Biochemist: The target is a probable UPF0235 protein, a C15orf40 homolog from Coccomyxa: MKSSRDNTQKRETQTTRGLPPYLRHLSGDSISIAVNVKPGSKVNNITVNKELVSLAISAPAREGEANASAASFLADVFGVKKRQVELSVGSKCREKVFKIYGLNSEQAMESLKQASCQP

The starting binder is a nanobody: QVQLQESGGGLVQAGGSLRLSCAVSGSISSFPALGWYRQAPGKQREFVASIYRKRLTEYRDSVKGRFTISRDNAKNTVYLQMNSLKPEDTAVYYCNAIKADEDDIFEYYTYWGQGTQVTVSS

Modelled complex:
Amino acid sequence: MKSSRDNTQKRETQTTRGLPPYLRHLSGDSISIAVNVKPGSKVNNITVNKELVSLAISAPAREGEANASAASFLADVFGVKKRQVELSVGSKCREKVFKIYGLNSEQAMESLKQASCQP
Amino acid sequence: QVQLQESGGGLVQAGGSLRLSCAVSGSISSFPALGWYRQAPGKQREFVASIYRKRLTEYRDSVKGRFTISRDNAKNTVYLQMNSLKPEDTAVYYCNAIKADEDDIFEYYTYWGQGTQVTVSS
Repeated sequence: MKSSRDNTQKRETQTTRGLPPYLRHLSGDSISIAVNVKPGSKVNNITVNKELVSLAISAPAREGEANASAASFLADVFGVKKRQVELSVGSKCREKVFKIYGLNSEQAMESLKQASCQP
Repeated sequence: QVQLQESGGGLVQAGGSLRLSCAVSGSISSFPALGWYRQAPGKQREFVASIYRKRLTEYRDSVKGRFTISRDNAKNTVYLQMNSLKPEDTAVYYCNAIKADEDDIFEYYTYWGQGTQVTVSS
């Protein structure tokens, strides 16, 4: 049984099962995900590690094209529309944070688990 | 045993500033993510700011541009600089740290501090 909520407890140090360091619940049905984007690949691909998610993106290594392609690919991975995916941080860096609206943390984790198993 | 201890809270006038500190026992570099959350009376704990790996930061929209999270690995401390404080920022502020399970790539543990009260008067 997983529980990441602890809204009333105040102890010295509390430990809860939680989300990966690259994934954060923001509010309501919104999350953020930190990814490392590598443009210029032959195909789009996602790799999920313990502390990092990497996207290989087939778009050219031009900032706007790689960012737009990464957002579109994340939408496919998470089963949401592209307009629900917004680049928040790192437009000029390989490490980026995207916000995803209309997706809760449980749904995000399920999508990442499915993507890491890719049959 | 990992321990997190917040400090720096207090009473401040609207428009003022506070700097929160969170001392982490052991090596802060073993935690790929550190963050700050807050909880006002009768409300659920909400995200405020996070720092992922070295410098990738993220903020709740309502504090963006006013709050800055940073880390000092040598002092094993994470900070939250809070400027232009508003009465709605009044809450208990908690720091947290996230560590991956050794065996399962989808198991994670979040360590929480005890919290420090921030009160912003109008």

With each chain numbered sequentially, where do they meet?

Structural biologist: The binder's CDR3 follows target residues Q14 to P21 and reaches K50 and a helix bearing M109, L112 and K113. CDR2 and nearby framework face target P21, R24 and neighboring strands. Every structure and binding verdict here is computed, not measured.

Biochemist: Each step modifies the working design, our best so far. True or false: A100W, F106L and E107D in CDR3 would boost predicted affinity.

Structural biologist: False; it falls sharply. Binder A100 rests against target K50, F106 fills a largely hydrophobic patch around V48, M109 and L112, and E107 pairs with R17. The variant has no reliable pose, so crowding by tryptophan or lost reach at the other two positions is conjecture.

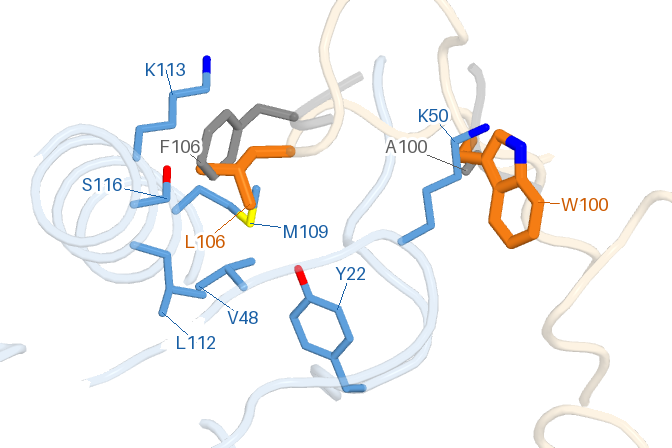
F106L and A100W near target V48, K50, M109 and L112, with old side chains gray, new ones orange and target residues blue. The close-ups each come from a single predicted structure, whose polar contacts are dashed; some don't hold up in repeat predictions, and the text doesn't count them.

Biochemist: Would L56N in CDR2, with E107F, help or hurt the modelled interaction?

Structural biologist: Hurt, badly. Originally, binder L56 packs against target V97, a contact asparagine would suit poorly, and phenylalanine cannot keep E107's salt bridge. With no trustworthy placement, neither can be singled out.

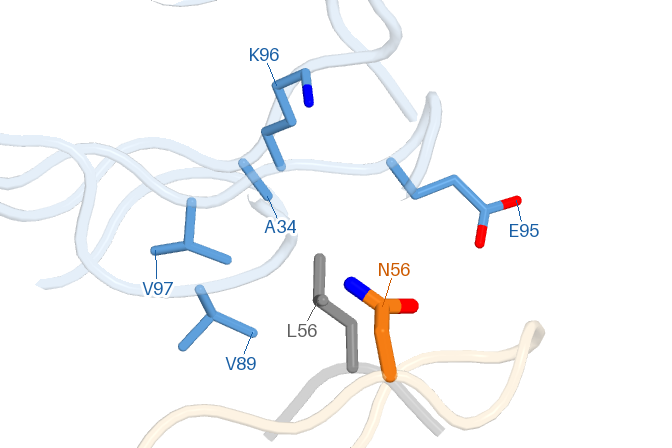
L56N beside target V89, E95 and V97.

Biochemist: Might the Y52F, D101N, D103N variant be expected to bind more poorly?

Structural biologist: No; binding should be similar, so it isn't kept. In CDR2, F52 gives up tyrosine's hydrogen bond to the target E51 backbone but still covers P21, Y22 and A34, suggesting the hydroxyl is dispensable. Both CDR3 asparagines lose touch with target K50.

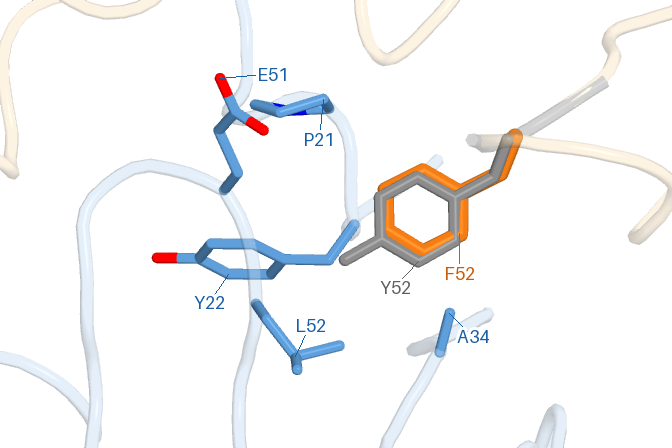
Y52F among target P21, Y22, A34 and E51.

Biochemist: Do R53T, N96D and F106Y help or hurt the prediction?

Structural biologist: They hurt severely, leaving no dependable pose. Threonine cannot form the salt bridge from CDR2's R53 to target E95, and tyrosine brings a hydroxyl to F106's greasy patch. Either could matter, as could the new charge at binder 96, which had no steady target contact.

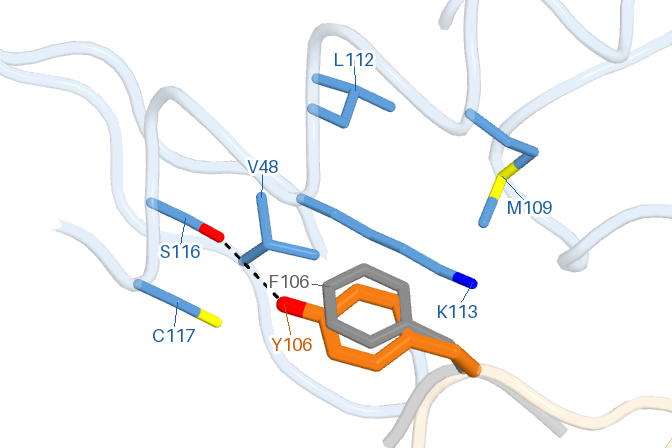
F106Y by target V48, M109, L112 and K113.

Biochemist: What do Y52D and E58G do to predicted affinity?

Structural biologist: Reduce it greatly. These CDR2 replacements remove the ring against target P21 and a hydrogen bond to target S32. Burying aspartate there is plausibly costly, though no convincing pose emerges to check.

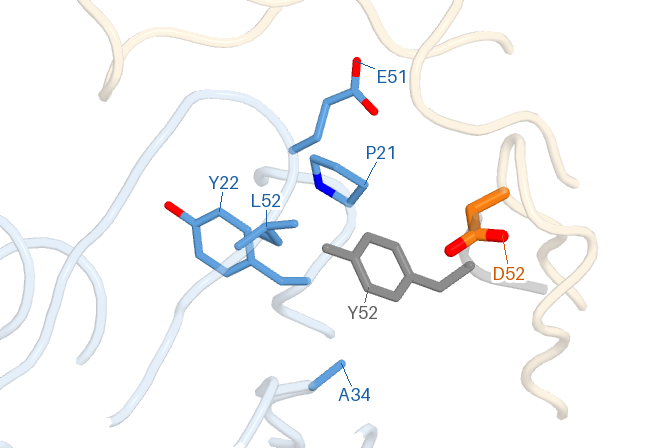
Y52D near target P21, Y22 and A34.

Biochemist: Would K54R, F106W and T110Y hurt how this binder sticks?

Structural biologist: No, they should help, and all three enter the working design. Binder W106 covers the same patch with a larger ring. In CDR3, Y110 keeps threonine's backbone pairing with target T16, adding packing on G18 and L19 and a hydrogen bond to L19's backbone. CDR2's R54, like the lysine, makes no lasting contact. The rings probably contribute, but neither is isolated.

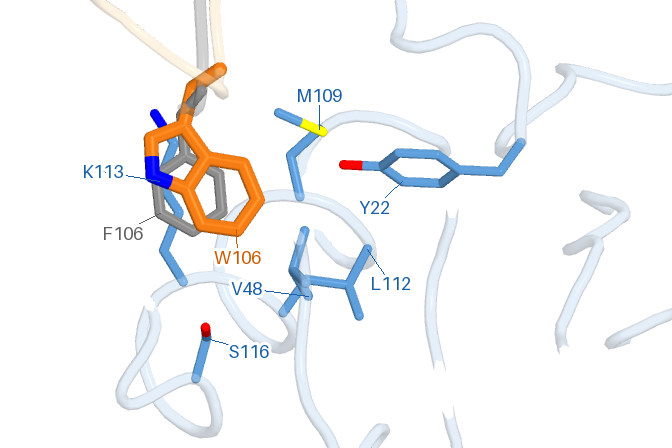
F106W against target V48, M109, L112 and K113.

Biochemist: True or false: Y52I, D101S and W106F would boost computed affinity.

Structural biologist: False; it stays about level, and the working design stands. Binder F106 reaches the same residues as tryptophan, so either ring seems serviceable. I52 only grazes target P21, while S101 gains a backbone hydrogen bond to target K50, perhaps compensating.

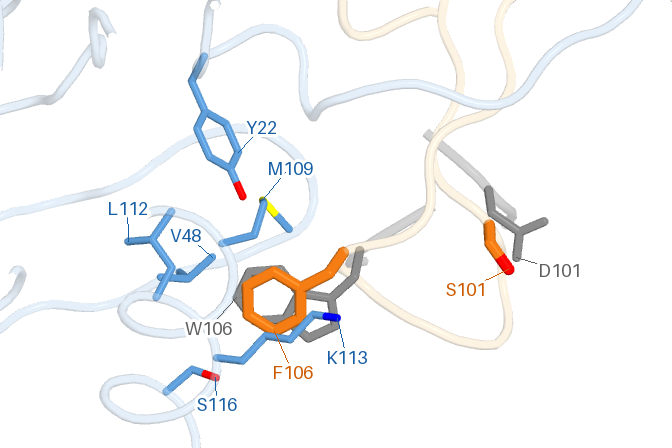
W106F and D101S, with target V48, M109, L112 and K113.

Biochemist: Would R53Y and D101H help or hurt the predicted interaction?

Structural biologist: Neither, really, so they aren't adopted. Binder 53 trades its current salt bridge with target E51 for a hydrogen bond to that residue's backbone and packing on E51 and L52, apparently an even exchange. H101, like aspartate, hardly meets target K50.

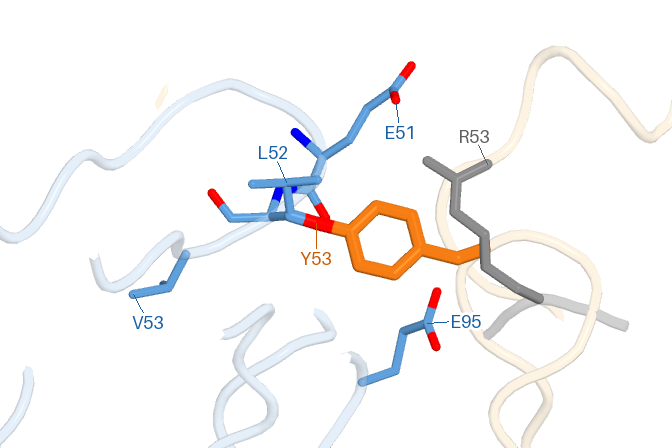
R53Y beside target E51, L52 and E95.

Biochemist: Might R53K, W106V and Y110T be expected to weaken binding?

Structural biologist: Yes, far poorer binding is expected, and the pose shifts. Binder K53 loses the salt bridge to target E51, V106 loses hold of the hydrophobic patch, and T110 retains only the backbone pairing with T16. Valine is probably too short, but the losses are confounded.

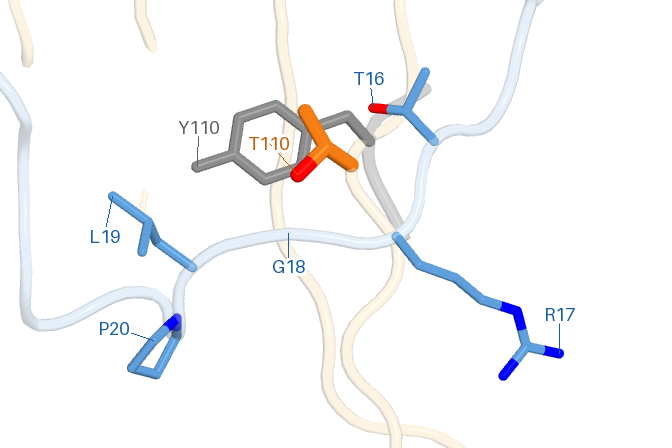
Y110T along target T16, G18 and L19.

Biochemist: Do A33V, Y52W and Y110N help or hurt in the model?

Structural biologist: They hurt greatly. In CDR1, V33 still meets target P21, but W52 leaves P21 and R24 for A34, perhaps because it is too bulky. Binder N110 gives up tyrosine's contacts with target G18 and L19.

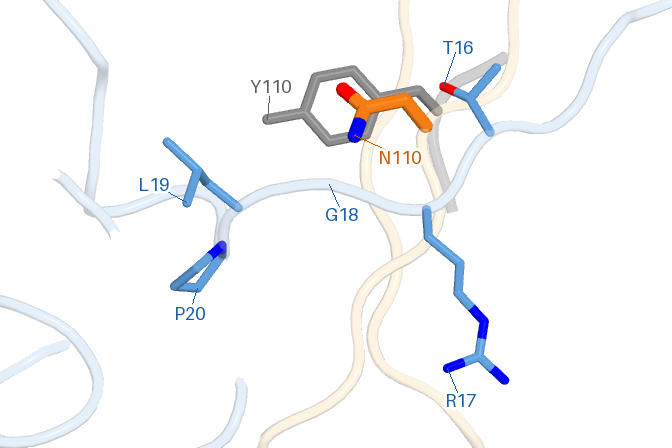
Y110N along target T16, G18 and L19.

Biochemist: What do L56H, I105Y and W106I do to expected affinity?

Structural biologist: Lower it substantially. Binder H56 abandons target V97. In CDR3, Y105 swaps target V48 for N49 while keeping K50, and I106 holds only M109 and K113. Leaving V48 and L112 uncovered is a likely cost.

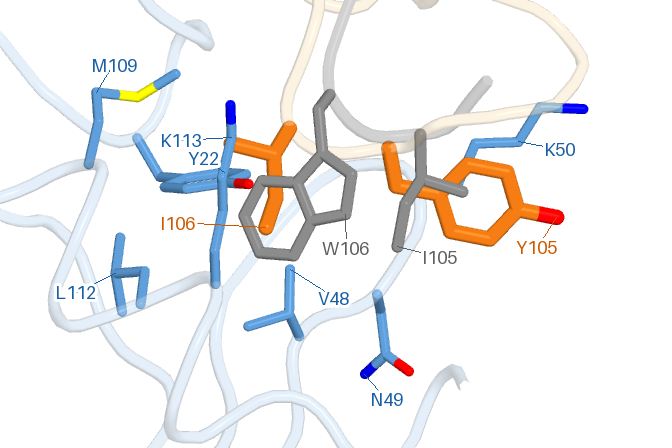
W106I and I105Y near target V48, K50, M109 and L112.

Biochemist: Would Y52F with Y111N hurt how it sticks?

Structural biologist: No, they're predicted to help, and both join the working design. Binder F52 exchanges hydrogen bonds to target P21 and R24 for packing across P21, Y22 and A34. CDR3's N111 hydrogen-bonds to target T15, where tyrosine made no stable contact. Y52F appeared earlier in a neutral combination, which hints at N111 without proving it.

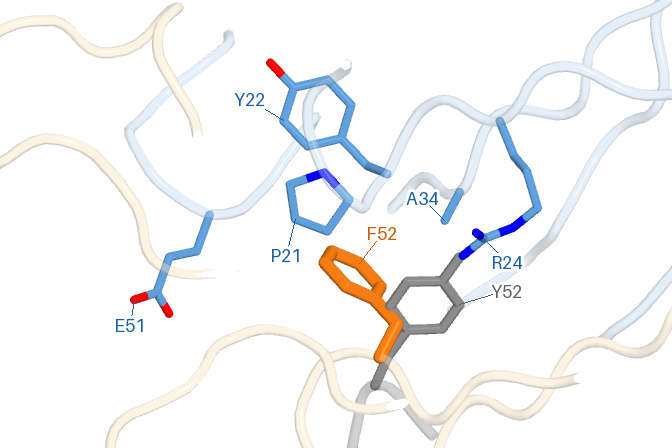
Y52F among target P21, Y22, R24 and A34.

Biochemist: True or false: S50A, F52L and Y108G would boost predicted affinity.

Structural biologist: False; it drops steeply, with no credible pose. CDR2's S50 hydrogen-bonds to target R24 and F52 covers P21. CDR3's Y108 lies across target L19, P20 and P21 and bonds to K50's backbone. Glycine removes that whole side chain and adds flexibility, making it my main suspect.

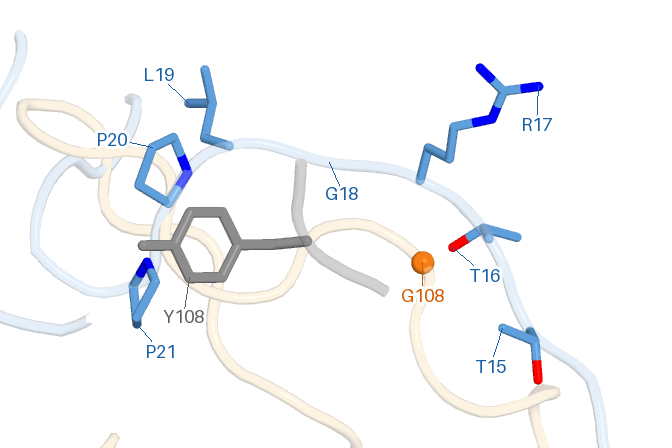
Y108G laid onto the earlier design's pose, beside target L19, P20 and P21.

Biochemist: Would S50T, E102D and E107I help or hurt the computed interaction?

Structural biologist: Help, and the working design takes all three. Binder I107 packs against target R17, which glutamate by now scarcely touches; arginine's long stem can suit a hydrophobic neighbor. CDR3's D102 preserves the backbone hydrogen bond to target K50. T50 loses serine's bond to target R24, so that bond appears expendable. Elsewhere, binder R53 regains a salt bridge with target E51, and R54 meets L52 and E95.

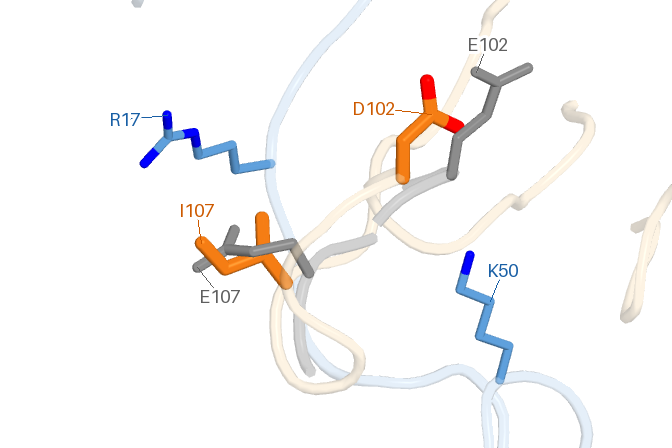
E102D and E107I with target R17 and K50.

Biochemist: Might the D101L, Y110W variant be expected to bind more poorly?

Structural biologist: Yes, poorer binding is expected. Binder L101, like aspartate, only brushes target K50, while W110 keeps tyrosine's contacts and adds packing on target L19. The contacts don't explain the decline.

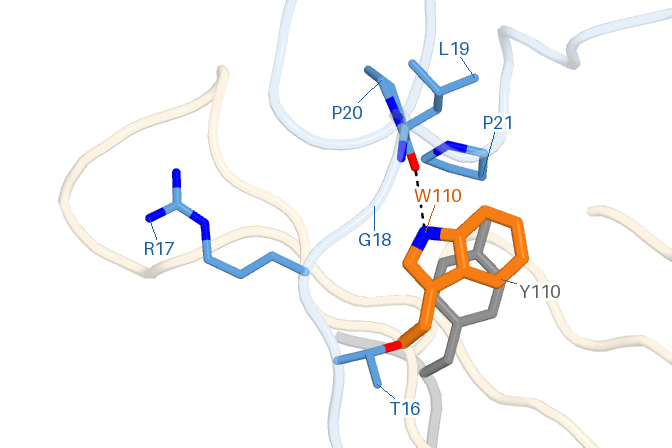
Y110W along target T16, G18 and L19.

Biochemist: Which design comes out best overall?

Structural biologist: The one carrying S50T, Y52F, K54R, E102D, F106W, E107I, T110Y and Y111N, with a confidently modelled interface and far better predicted binding than the start: QVQLQESGGGLVQAGGSLRLSCAVSGSISSFPALGWYRQAPGKQREFVATIFRRRLTEYRDSVKGRFTISRDNAKNTVYLQMNSLKPEDTAVYYCNAIKADDDDIWIYYYNWGQGTQVTVSS

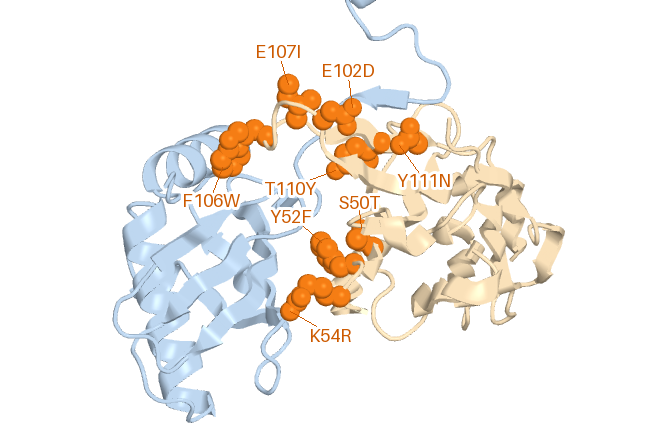
The final complex, with the target pale blue, the binder pale orange and side chains that differ from the start as orange spheres.

Biochemist: So what does this target want from a binder?

Structural biologist: The predictions favor a CDR3 whose backbone pairs with target Q14, T16 and G18, with tyrosines at binder 108 and 110 covering the stretch from G18 to P21. They favor tryptophan or phenylalanine at 106 for the V48, M109 and L112 patch, isoleucine at 107 against R17, and asparagine at 111 toward T15.

In CDR2, they favor phenylalanine at 52 against target P21, leucine at 56 on V97, and arginines at 53 and 54 near E51 and E95, although 53 also tolerates tyrosine. Binder E58 and D61 complement target R24 and K99.

They argue against aliphatic residues or tyrosine at binder 106, small polar residues at 110, aspartate or tryptophan at 52, polar residues at 56 and glycine at 108. Each of those came with other replacements, so the individual warnings remain inferences.